# Side-chain replacements in a nanobody against a Lacticaseibacillus EIIB protein

The target is a PTS EIIB type-2 domain-containing protein from Lacticaseibacillus, possibly just one domain of the full protein.

Target sequence: MQILTVCGAGVGTSLMEKMFAEQILSAAGINATVDNADITSATPDDYDIVLTTSTFADMLPASSATIIVQDNIMDRNALQTKLLAAVATVED

The site of interest covers the target's C-terminal helix and tail (Asn77 to Asp92), a neighbouring strand (Thr66 to Val69), and a patch around Ala28 and Ile30. All structures and binding effects described here were predicted by computation, and none should be taken as an experimental result.

Starting nanobody: QVQLQESGGGLVQPGGSLRLSCAASGRISSRYVTSWFRQAPGKEREFVATASRDERRVFYADSVQGRFTVSRDNAKNTVYLQMNSLKPEDTAVYYCAIVIRPEKGNLEIYWGQGTQVTVSS

Predicted starting complex, target first:
């Protein structure tokens, strides 16, 4: 399971998203790799799931990855909801 | 448009059991996941369980592992949460959600209105 977090260039927000995603996955017992990138270097085709905001979701290259849009990254409950549901949809 | 209705909540003694139902209506694609969440008073909403349509991928929160089981009746478009060995800390409003992966665009989540579960001695 490969997950990418994407934010704007020069902003540490995707690292925070990565840390929250890792905490959520670990608490649920899910073994997954989470990487972070800015929008200019994002490679969504290398991933099963991409977590980003509405601003950057429209800028991503077309891919088969499941896209999660979460505009308030501090809303851990909303992130947990979307992330765990997306994991359940992967690879079927 | 998907509409969800939870039912089956109530008052139960510690050690008791309840089965929650989540009935879905409307147009639902074949690529969906059903999730259960709960929110206790004064606390943030927390994950309970997630299951794929074919139940091949099922995840439980550590706090409910071994006590709660997700199942479904596809003929009725209904998902169940069987809750056994209930504890006072399980007291919460329980929500079901259906998560849909559309062909194009982003994940869509549809929430139910919630059903109250109270576990008290």

The nanobody is numbered sequentially along its chain, without an antibody numbering scheme. Replacements were always in the nanobody, and each design was compared with the parent sequence, meaning the best one up to that point. The starting nanobody could not be placed reliably on the target.

## Leu107 to Ala

Leu107, in CDR3, had no contacts that could be assigned. Once Ala was introduced, the predicted interaction with the target weakened. The binding mode stayed uncertain, so although Ala removes most of a hydrophobic side chain, the loss could not be traced to any contact.

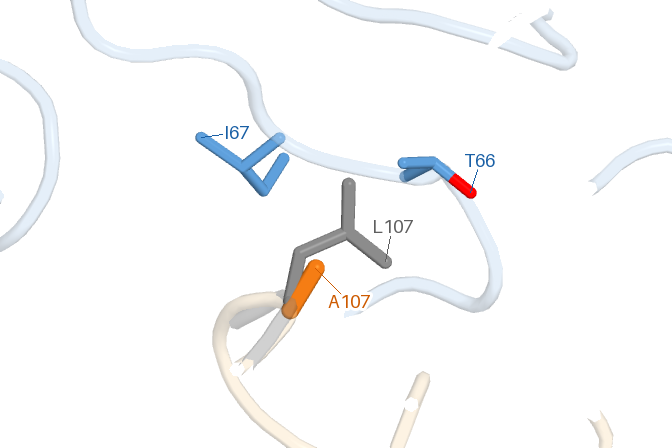
Leu107 to Ala near target Thr66 and Ile67, with the old binder laid onto the new pose (old side chain gray, new one orange, target residues blue). Dashes in these pictures mark polar contacts in a single prediction; some don't hold up in repeat predictions, and the text doesn't count them.

## Val33 to Met

Val33, in CDR1, also had no known partner. The model output for Met was impaired binding, again without a dependable pose. Met is longer and more flexible than Val and may have needed more room than was available.

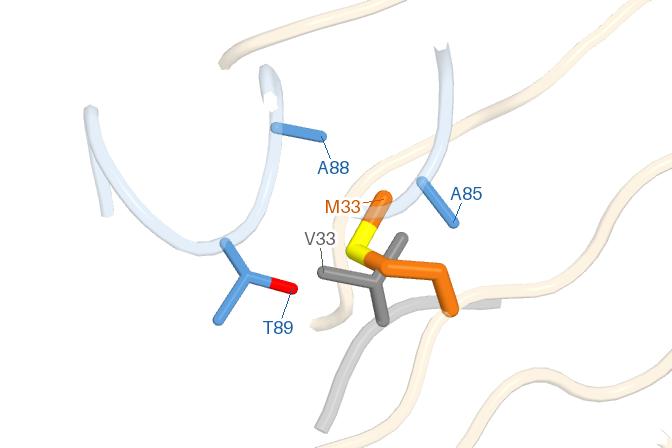
Val33 to Met, with target Ala85, Ala88 and Thr89.

## Arg57 to His, Asn106 to Gly and Leu107 to Tyr

This design changed CDR2 and CDR3 together, at positions whose contacts were unresolved. It yielded a binder predicted to grip the target less firmly than the parent sequence. No clear pose emerged, and the effects of losing a charge, loosening the loop and adding a ring could not be separated.

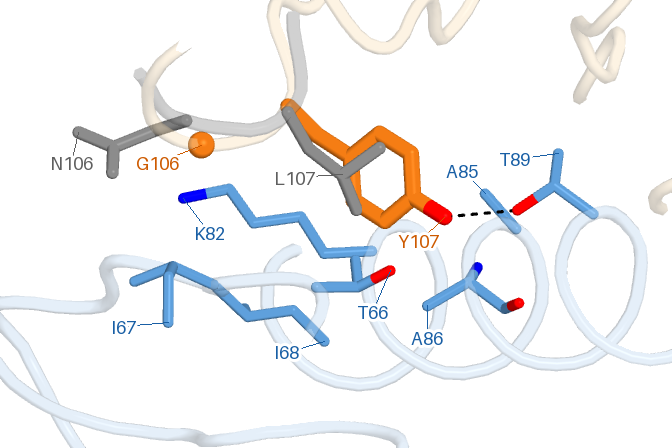
Leu107 to Tyr and Asn106 to Gly, with target residues including Ile67, Ile68 and Lys82.

## Leu107 to His

Here the same unplaced leucine was exchanged for a polar ring. With His in place, the modelled interaction weakened. The complex remained too ill defined to show why, but neither Ala nor His had matched Leu.

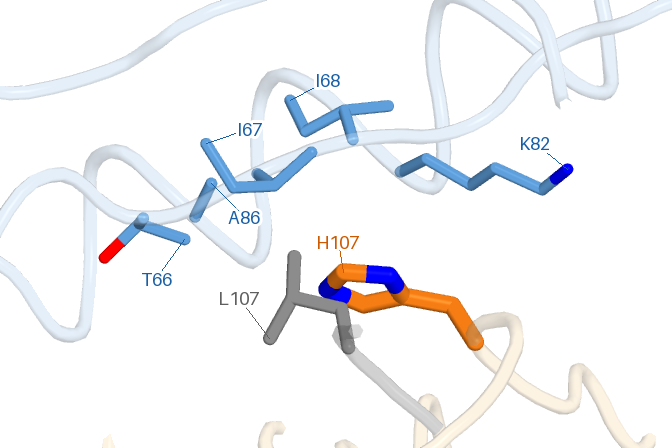
Leu107 to His, with target residues including Thr66, Ile68 and Lys82.

## Ser52 to Leu and Ile109 to Glu

Neither Ser52 in CDR2 nor Ile109 in CDR3 had established contacts. The prediction for this pair was impaired binding, with the pose still unsettled. A small hydroxyl side chain had become bulky and a hydrophobic one charged, and either could have been costly.

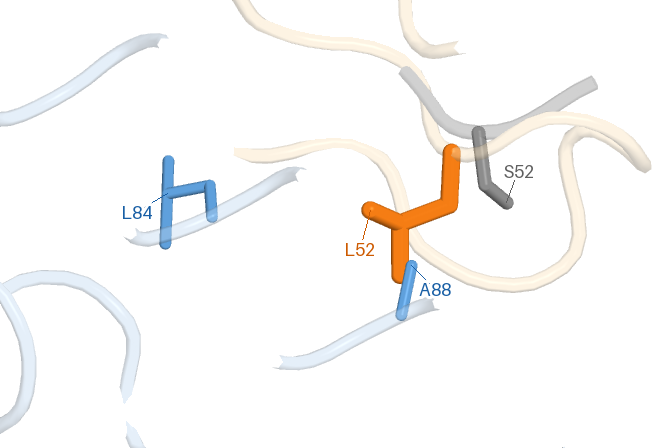
Ser52 to Leu near target Leu84 and Ala88, with the old binder laid onto the new pose.

## Ser52 to His and Ile109 to Ala

The same positions, still without known partners, received a ring and a methyl group. This yielded a binder expected to hold the target less firmly. There was no trustworthy interface to inspect. Both pairs had enlarged residue 52 and taken hydrophobic bulk from residue 109, so they could not reveal which mattered.

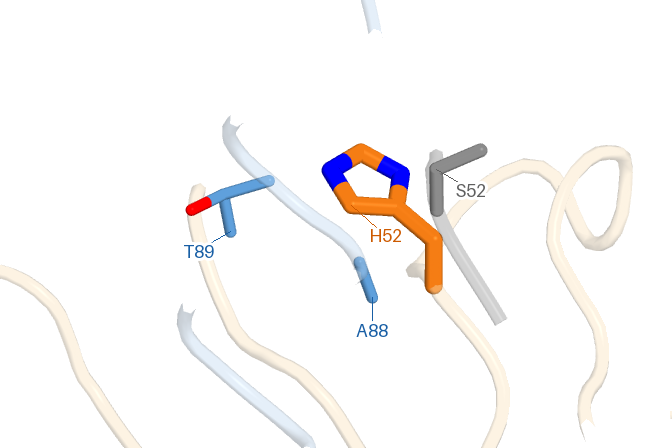
Ser52 to His, with target Ala88 and Thr89.

## Val99 to Thr and Asn106 to Tyr

Both CDR3 residues lacked defined contacts in the parent sequence. Once Thr and Tyr were introduced, the predicted interaction persisted about unaltered, and the parent sequence was retained.

This design did settle into a pose. Thr99 lay against target Ala85, while Tyr106 touched target Ala57, Ile67 and Val69 and hydrogen bonded to Asp58. Plausible contacts alone were thus no guarantee of a better design.

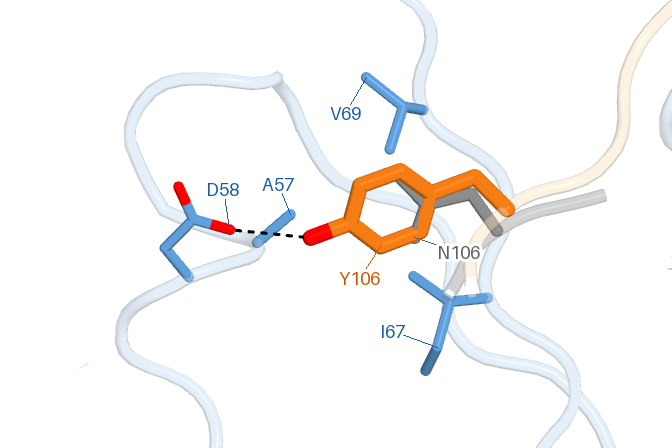
Asn106 to Tyr, with target Ala57, Asp58, Ile67 and Val69.

## Arg57 to Ser and Ile109 to Leu

What Arg57 and Ile109 touched was still unknown. The model output for shortening the first and swapping the second for its isomer was impaired binding. With no reliable pose, neither replacement could be singled out, and the starting nanobody remained the parent sequence.

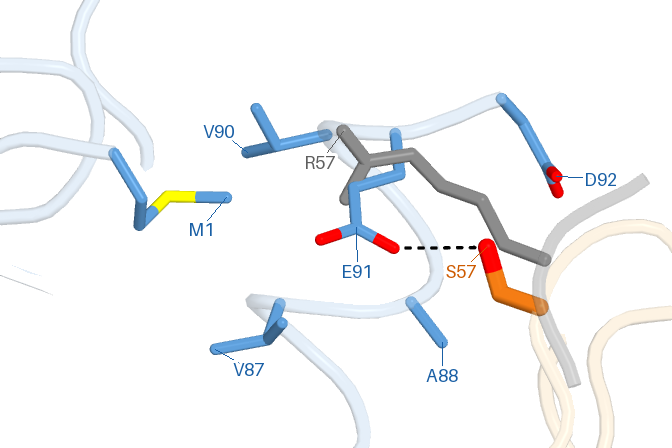
Arg57 to Ser, with target residues including Ala88, Glu91 and Asp92.

## Arg101 to Phe

Arg101, in CDR3, had no identifiable partner. Replacing it with Phe yielded a binder predicted to grip the target more firmly, and this became the parent sequence.

The nanobody now had a defined pose, with Phe101 resting on target Thr66 in the strand and Ala85, Ala86 and Thr89 in the helix. These small, uncharged residues offer methyl groups to pack against and no charge to pair with. A flat hydrophobic ring probably suited them better than a flexible cation that is costly to strip of water.

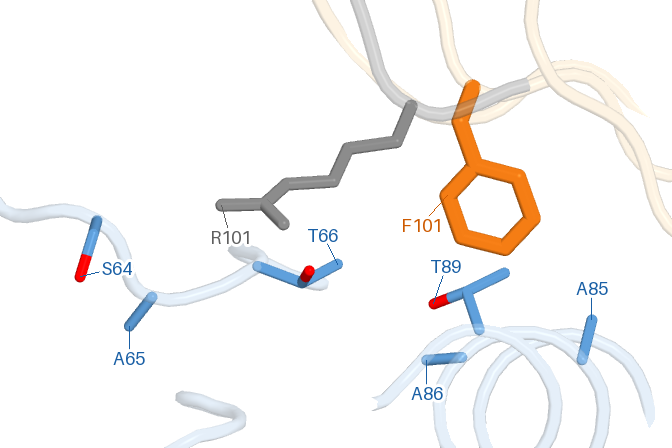
Arg101 to Phe, with target residues including Thr66, Ala85, Ala86 and Thr89.

## Asp54 to Ser

Asp54, in CDR2, made no consistent contact with the target. Once Ser was introduced, the predicted interaction strengthened, and the replacement was kept.

Ser54 hydrogen bonded to target Asp92 through both its backbone and its side chain, and nanobody Ser52 bonded to Asp92 too. Removing a negative charge likely let the loop approach this acidic tail, with the hydroxyl serving as a donor.

Nanobody Arg57 gave up its salt bridge to Asp92 and its hydrogen bond to the target Val90 backbone. In CDR1, Arg31 gained a hydrogen bond to target Thr66, and Val33 took over from it against target Thr89.

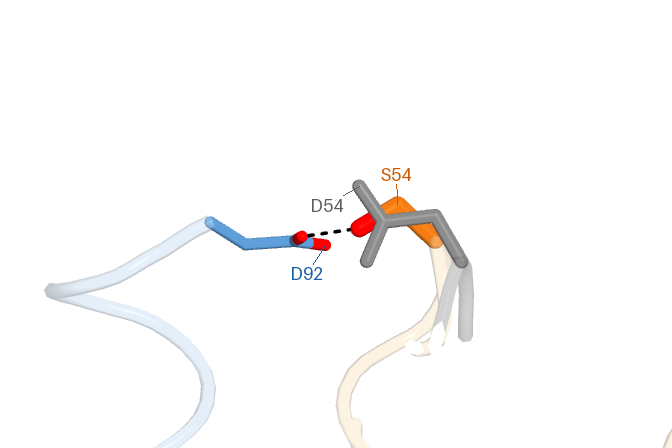
Asp54 to Ser, with target Asp92.

## Val99 to Thr

Val99 sat against target Ala85. The model output for Thr, this time on its own, was essentially unaltered binding, so Val stayed. Thr99 made the same contact. The two side chains have nearly the same branched shape, which suggests that fit mattered more here than polarity.

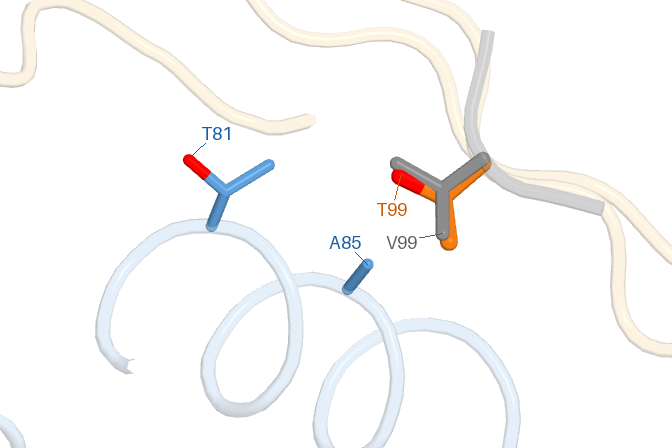
Val99 to Thr, with target Thr81 and Ala85.

## Arg56 to Asn

Arg56, in CDR2, only grazed target Asp92. Asn yielded a binder predicted to grip about as firmly as the parent sequence, and it was not adopted.

Asn56 was just as peripheral, so the charge apparently contributed little at this stage. Nanobody Phe37 and Trp111 picked up contacts with target Gln80 and Thr81, respectively, while the Arg31 bond to target Thr66 and the Ser54 backbone bond to Asp92 disappeared.

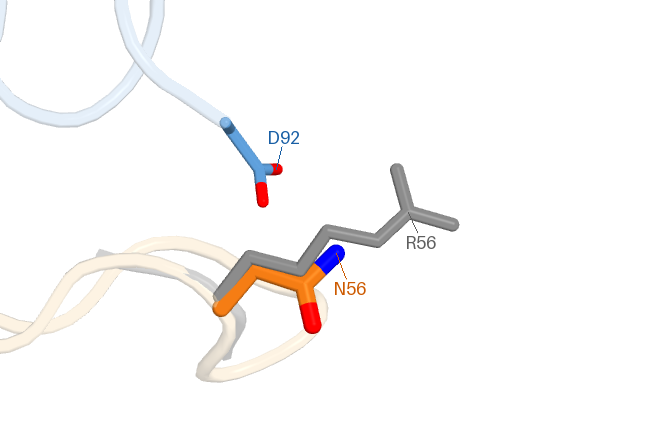
Arg56 to Asn, with target Asp92.

## Arg57 to Gln, Phe59 to Ile and Val99 to Pro

In CDR2, Arg57 lay along target Ala88 and Glu91, and Phe59 covered target Ile30, Val87 and Ala88. Val99 touched target Ala85. Once all three were replaced, the modelled interaction weakened sharply.

The defined pose was lost. Ile may have covered the hydrophobic patch less well than a ring, and Pro may have distorted the base of CDR3, but this design isolated neither effect.

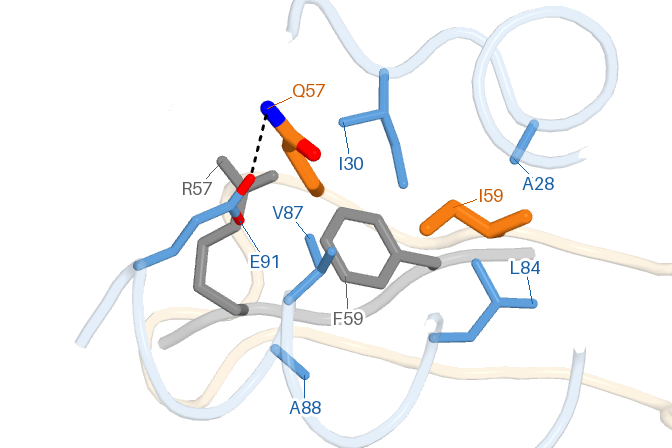
Phe59 to Ile and Arg57 to Gln, with target residues including Ile30, Val87, Ala88 and Glu91.

## Ser54 to Gly, Glu55 to Asp and Phe101 to Tyr

Ser54 hydrogen bonded to target Asp92, which Glu55 merely brushed, and Phe101 occupied the surface around target Thr66, Ala85, Ala86 and Thr89. The prediction for this combination was severely impaired binding.

The nanobody could no longer be positioned with confidence. Gly removed a hydrogen-bonding hydroxyl, Asp shortened an acidic side chain, and Tyr brought a hydroxyl to a largely nonpolar contact. Any of these could have contributed.

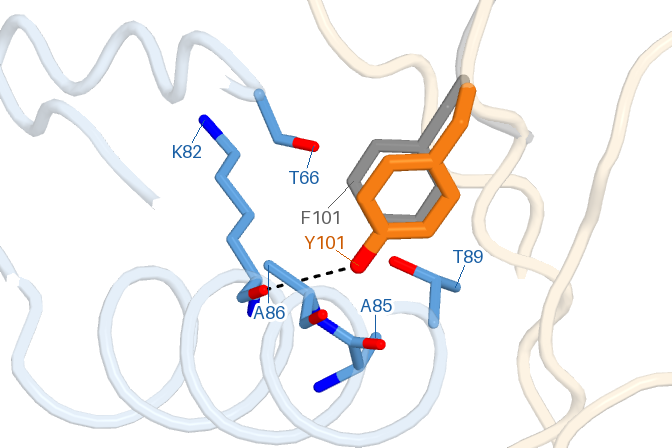
Phe101 to Tyr, with target residues including Thr66, Ala85, Ala86 and Thr89.

## Phe59 to Lys

Phe59 bridged target Ile30 and the helix residues Val87 and Ala88. Lys yielded a binder predicted to grip far less firmly, and no credible pose remained.

Because this replacement came alone, it pointed to position 59 as an anchor. The patch is all hydrocarbon, so Lys probably sacrificed the ring's broad packing while bringing a charge with no partner.

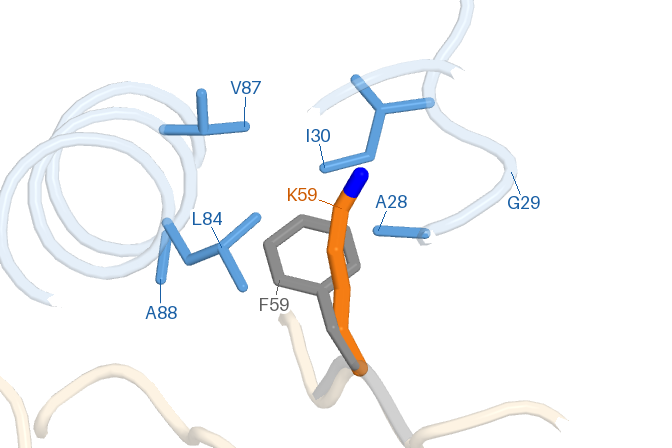
Phe59 to Lys near target residues including Ile30, Leu84, Val87 and Ala88, with the variant laid onto the earlier design's pose.

## Arg53 to Ala, Arg57 to Val and Leu107 to Glu

Arg53, in CDR2, hardly reached target Asp92. Arg57 leaned on target Ala88 and Glu91, and Leu107 on target Ile68 and Lys82. Once these replacements were introduced, the predicted interaction strengthened, and all three entered the parent sequence.

Ala53 stayed marginal, while Val57 kept the old contacts and added Asp92. Glu107 still packed against Ile68 and Lys82, but also formed a salt bridge with Lys82 and a hydrogen bond to the target Val69 backbone. Unlike the Ala, His and Tyr tried there, Glu could complement the lysine's charge. That is an attractive explanation, although Glu107 was never tested alone.

Framework residues Phe37, Arg45 and Phe47 also gained contacts with target Gln80, Asn77 and Ala28, respectively. Arg31 lost its bond to target Thr66, and Val33 drew away from target Ala88 and Thr89.

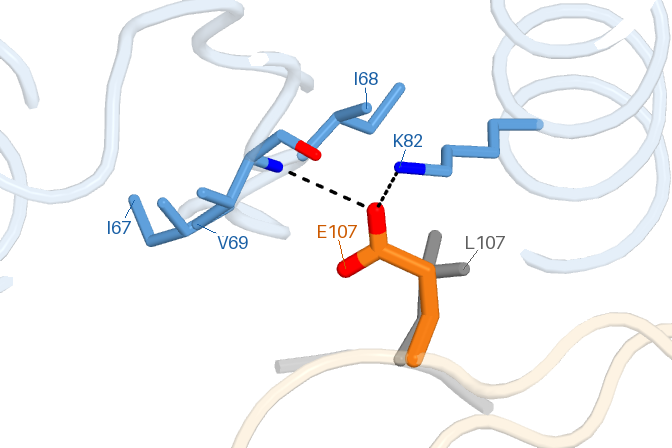
Leu107 to Glu, with target Ile67, Ile68, Val69 and Lys82.

## Val33 to Leu

Val33 now touched only target Ala85. The model output for Leu was greatly impaired binding, so Val was retained.

Leu33 still met Ala85, and framework Phe47 shifted from target Ala28 to Gln80. Those small differences did not explain so large a drop. Together with the earlier Met result, however, the drop suggested that a longer side chain crowded the helix.

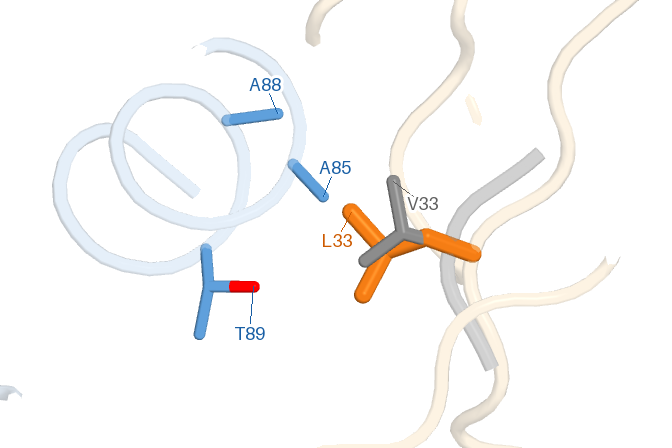
Val33 to Leu, with target Ala85, Ala88 and Thr89.

## Val33 to Ala

The same valine facing target Ala85 was next cut back to a methyl group. Ala yielded a binder predicted to grip more firmly, and it was carried forward.

Ala33 kept the Ala85 contact, Arg31 regained its hydrogen bond to target Thr66, and Phe101 picked up contact with target Thr89 again. Nanobody Arg45, Phe47 and Ile109 lost touch with target Asn77, Ala28 and Ala78, respectively. A smaller residue probably let the helix seat better against the loops, which would fit the results for both Met and Leu.

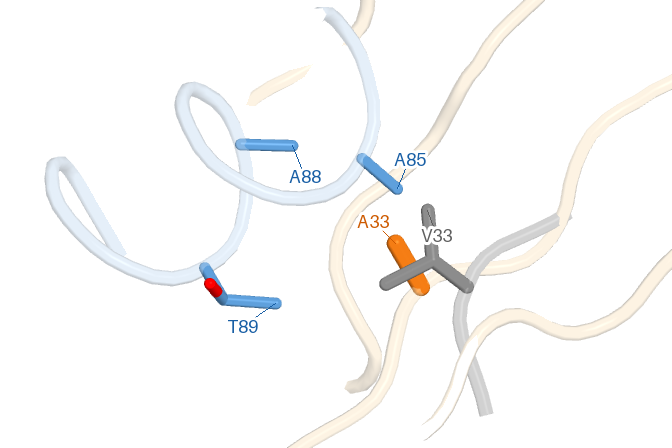
Val33 to Ala, with target Ala85, Ala88 and Thr89.

## Val58 to Thr and Ile109 to Leu

Val58, in CDR2, had no lasting target contact, while Ile109 rested on target Thr81 and Lys82. Once Thr and Leu were introduced, the computed interaction strengthened, and both were kept.

Thr58 likewise stayed off the target. Leu109 preserved the old contacts and reached target Ala78, perhaps because it branches farther from the backbone. The credit remained uncertain, since Thr58 could have acted indirectly and Leu109 had earlier appeared with Ser57 in a design that fared worse.

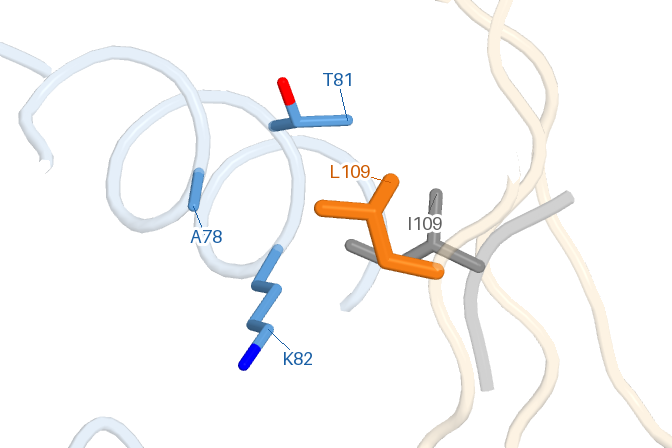
Ile109 to Leu, with target Ala78, Thr81 and Lys82.

## What this target wants from a binder

That last design was the best overall, with a confidently modelled interface and far better predicted binding than the start. It carried Ala33, Ala53, Ser54, Val57, Thr58, Phe101, Glu107 and Leu109.

Final nanobody: QVQLQESGGGLVQPGGSLRLSCAASGRISSRYATSWFRQAPGKEREFVATASASERVTFYADSVQGRFTVSRDNAKNTVYLQMNSLKPEDTAVYYCAIVIFPEKGNEELYWGQGTQVTVSS

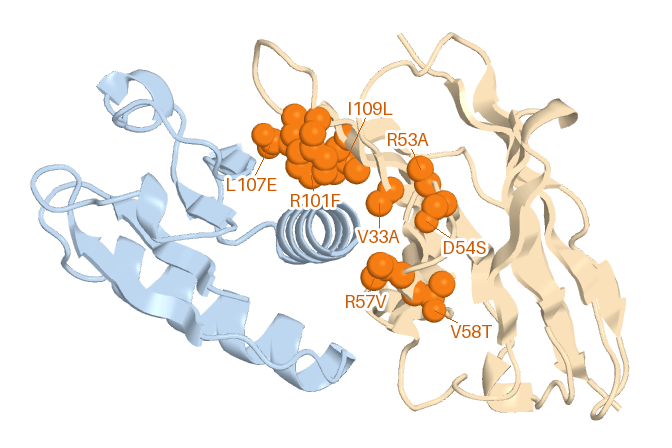
The whole final complex, with the target pale blue, the binder pale orange and the side chains that differ from the start as orange spheres.

The predictions favored hydrophobic coverage of the target's C-terminal helix. The best-supported anchors were nanobody Phe101, over target Thr66, Ala85, Ala86 and Thr89, and nanobody Phe59, over target Ile30, Leu84, Val87 and Ala88. Facing target Ala85, position 33 did best with a very small side chain, and position 99 accepted either Val or Thr. Nanobody Phe37, Phe47, Thr50, Val57 and Leu109 completed the packing along the helix.

At the edges, the predictions favored matched polar groups. Nanobody Ser52 and Ser54 hydrogen bonded to target Asp92, and Arg56 ended up in a salt bridge with it, though that arginine had been replaceable earlier. Nanobody Arg31 bonded to target Thr66, and Glu107 paired with target Lys82 and the Val69 backbone, although its individual contribution was not established.

On the same computed evidence, the things to avoid are a positive charge in place of either aromatic anchor, an acid at position 54 near the target's acidic tail, and a long side chain at position 33.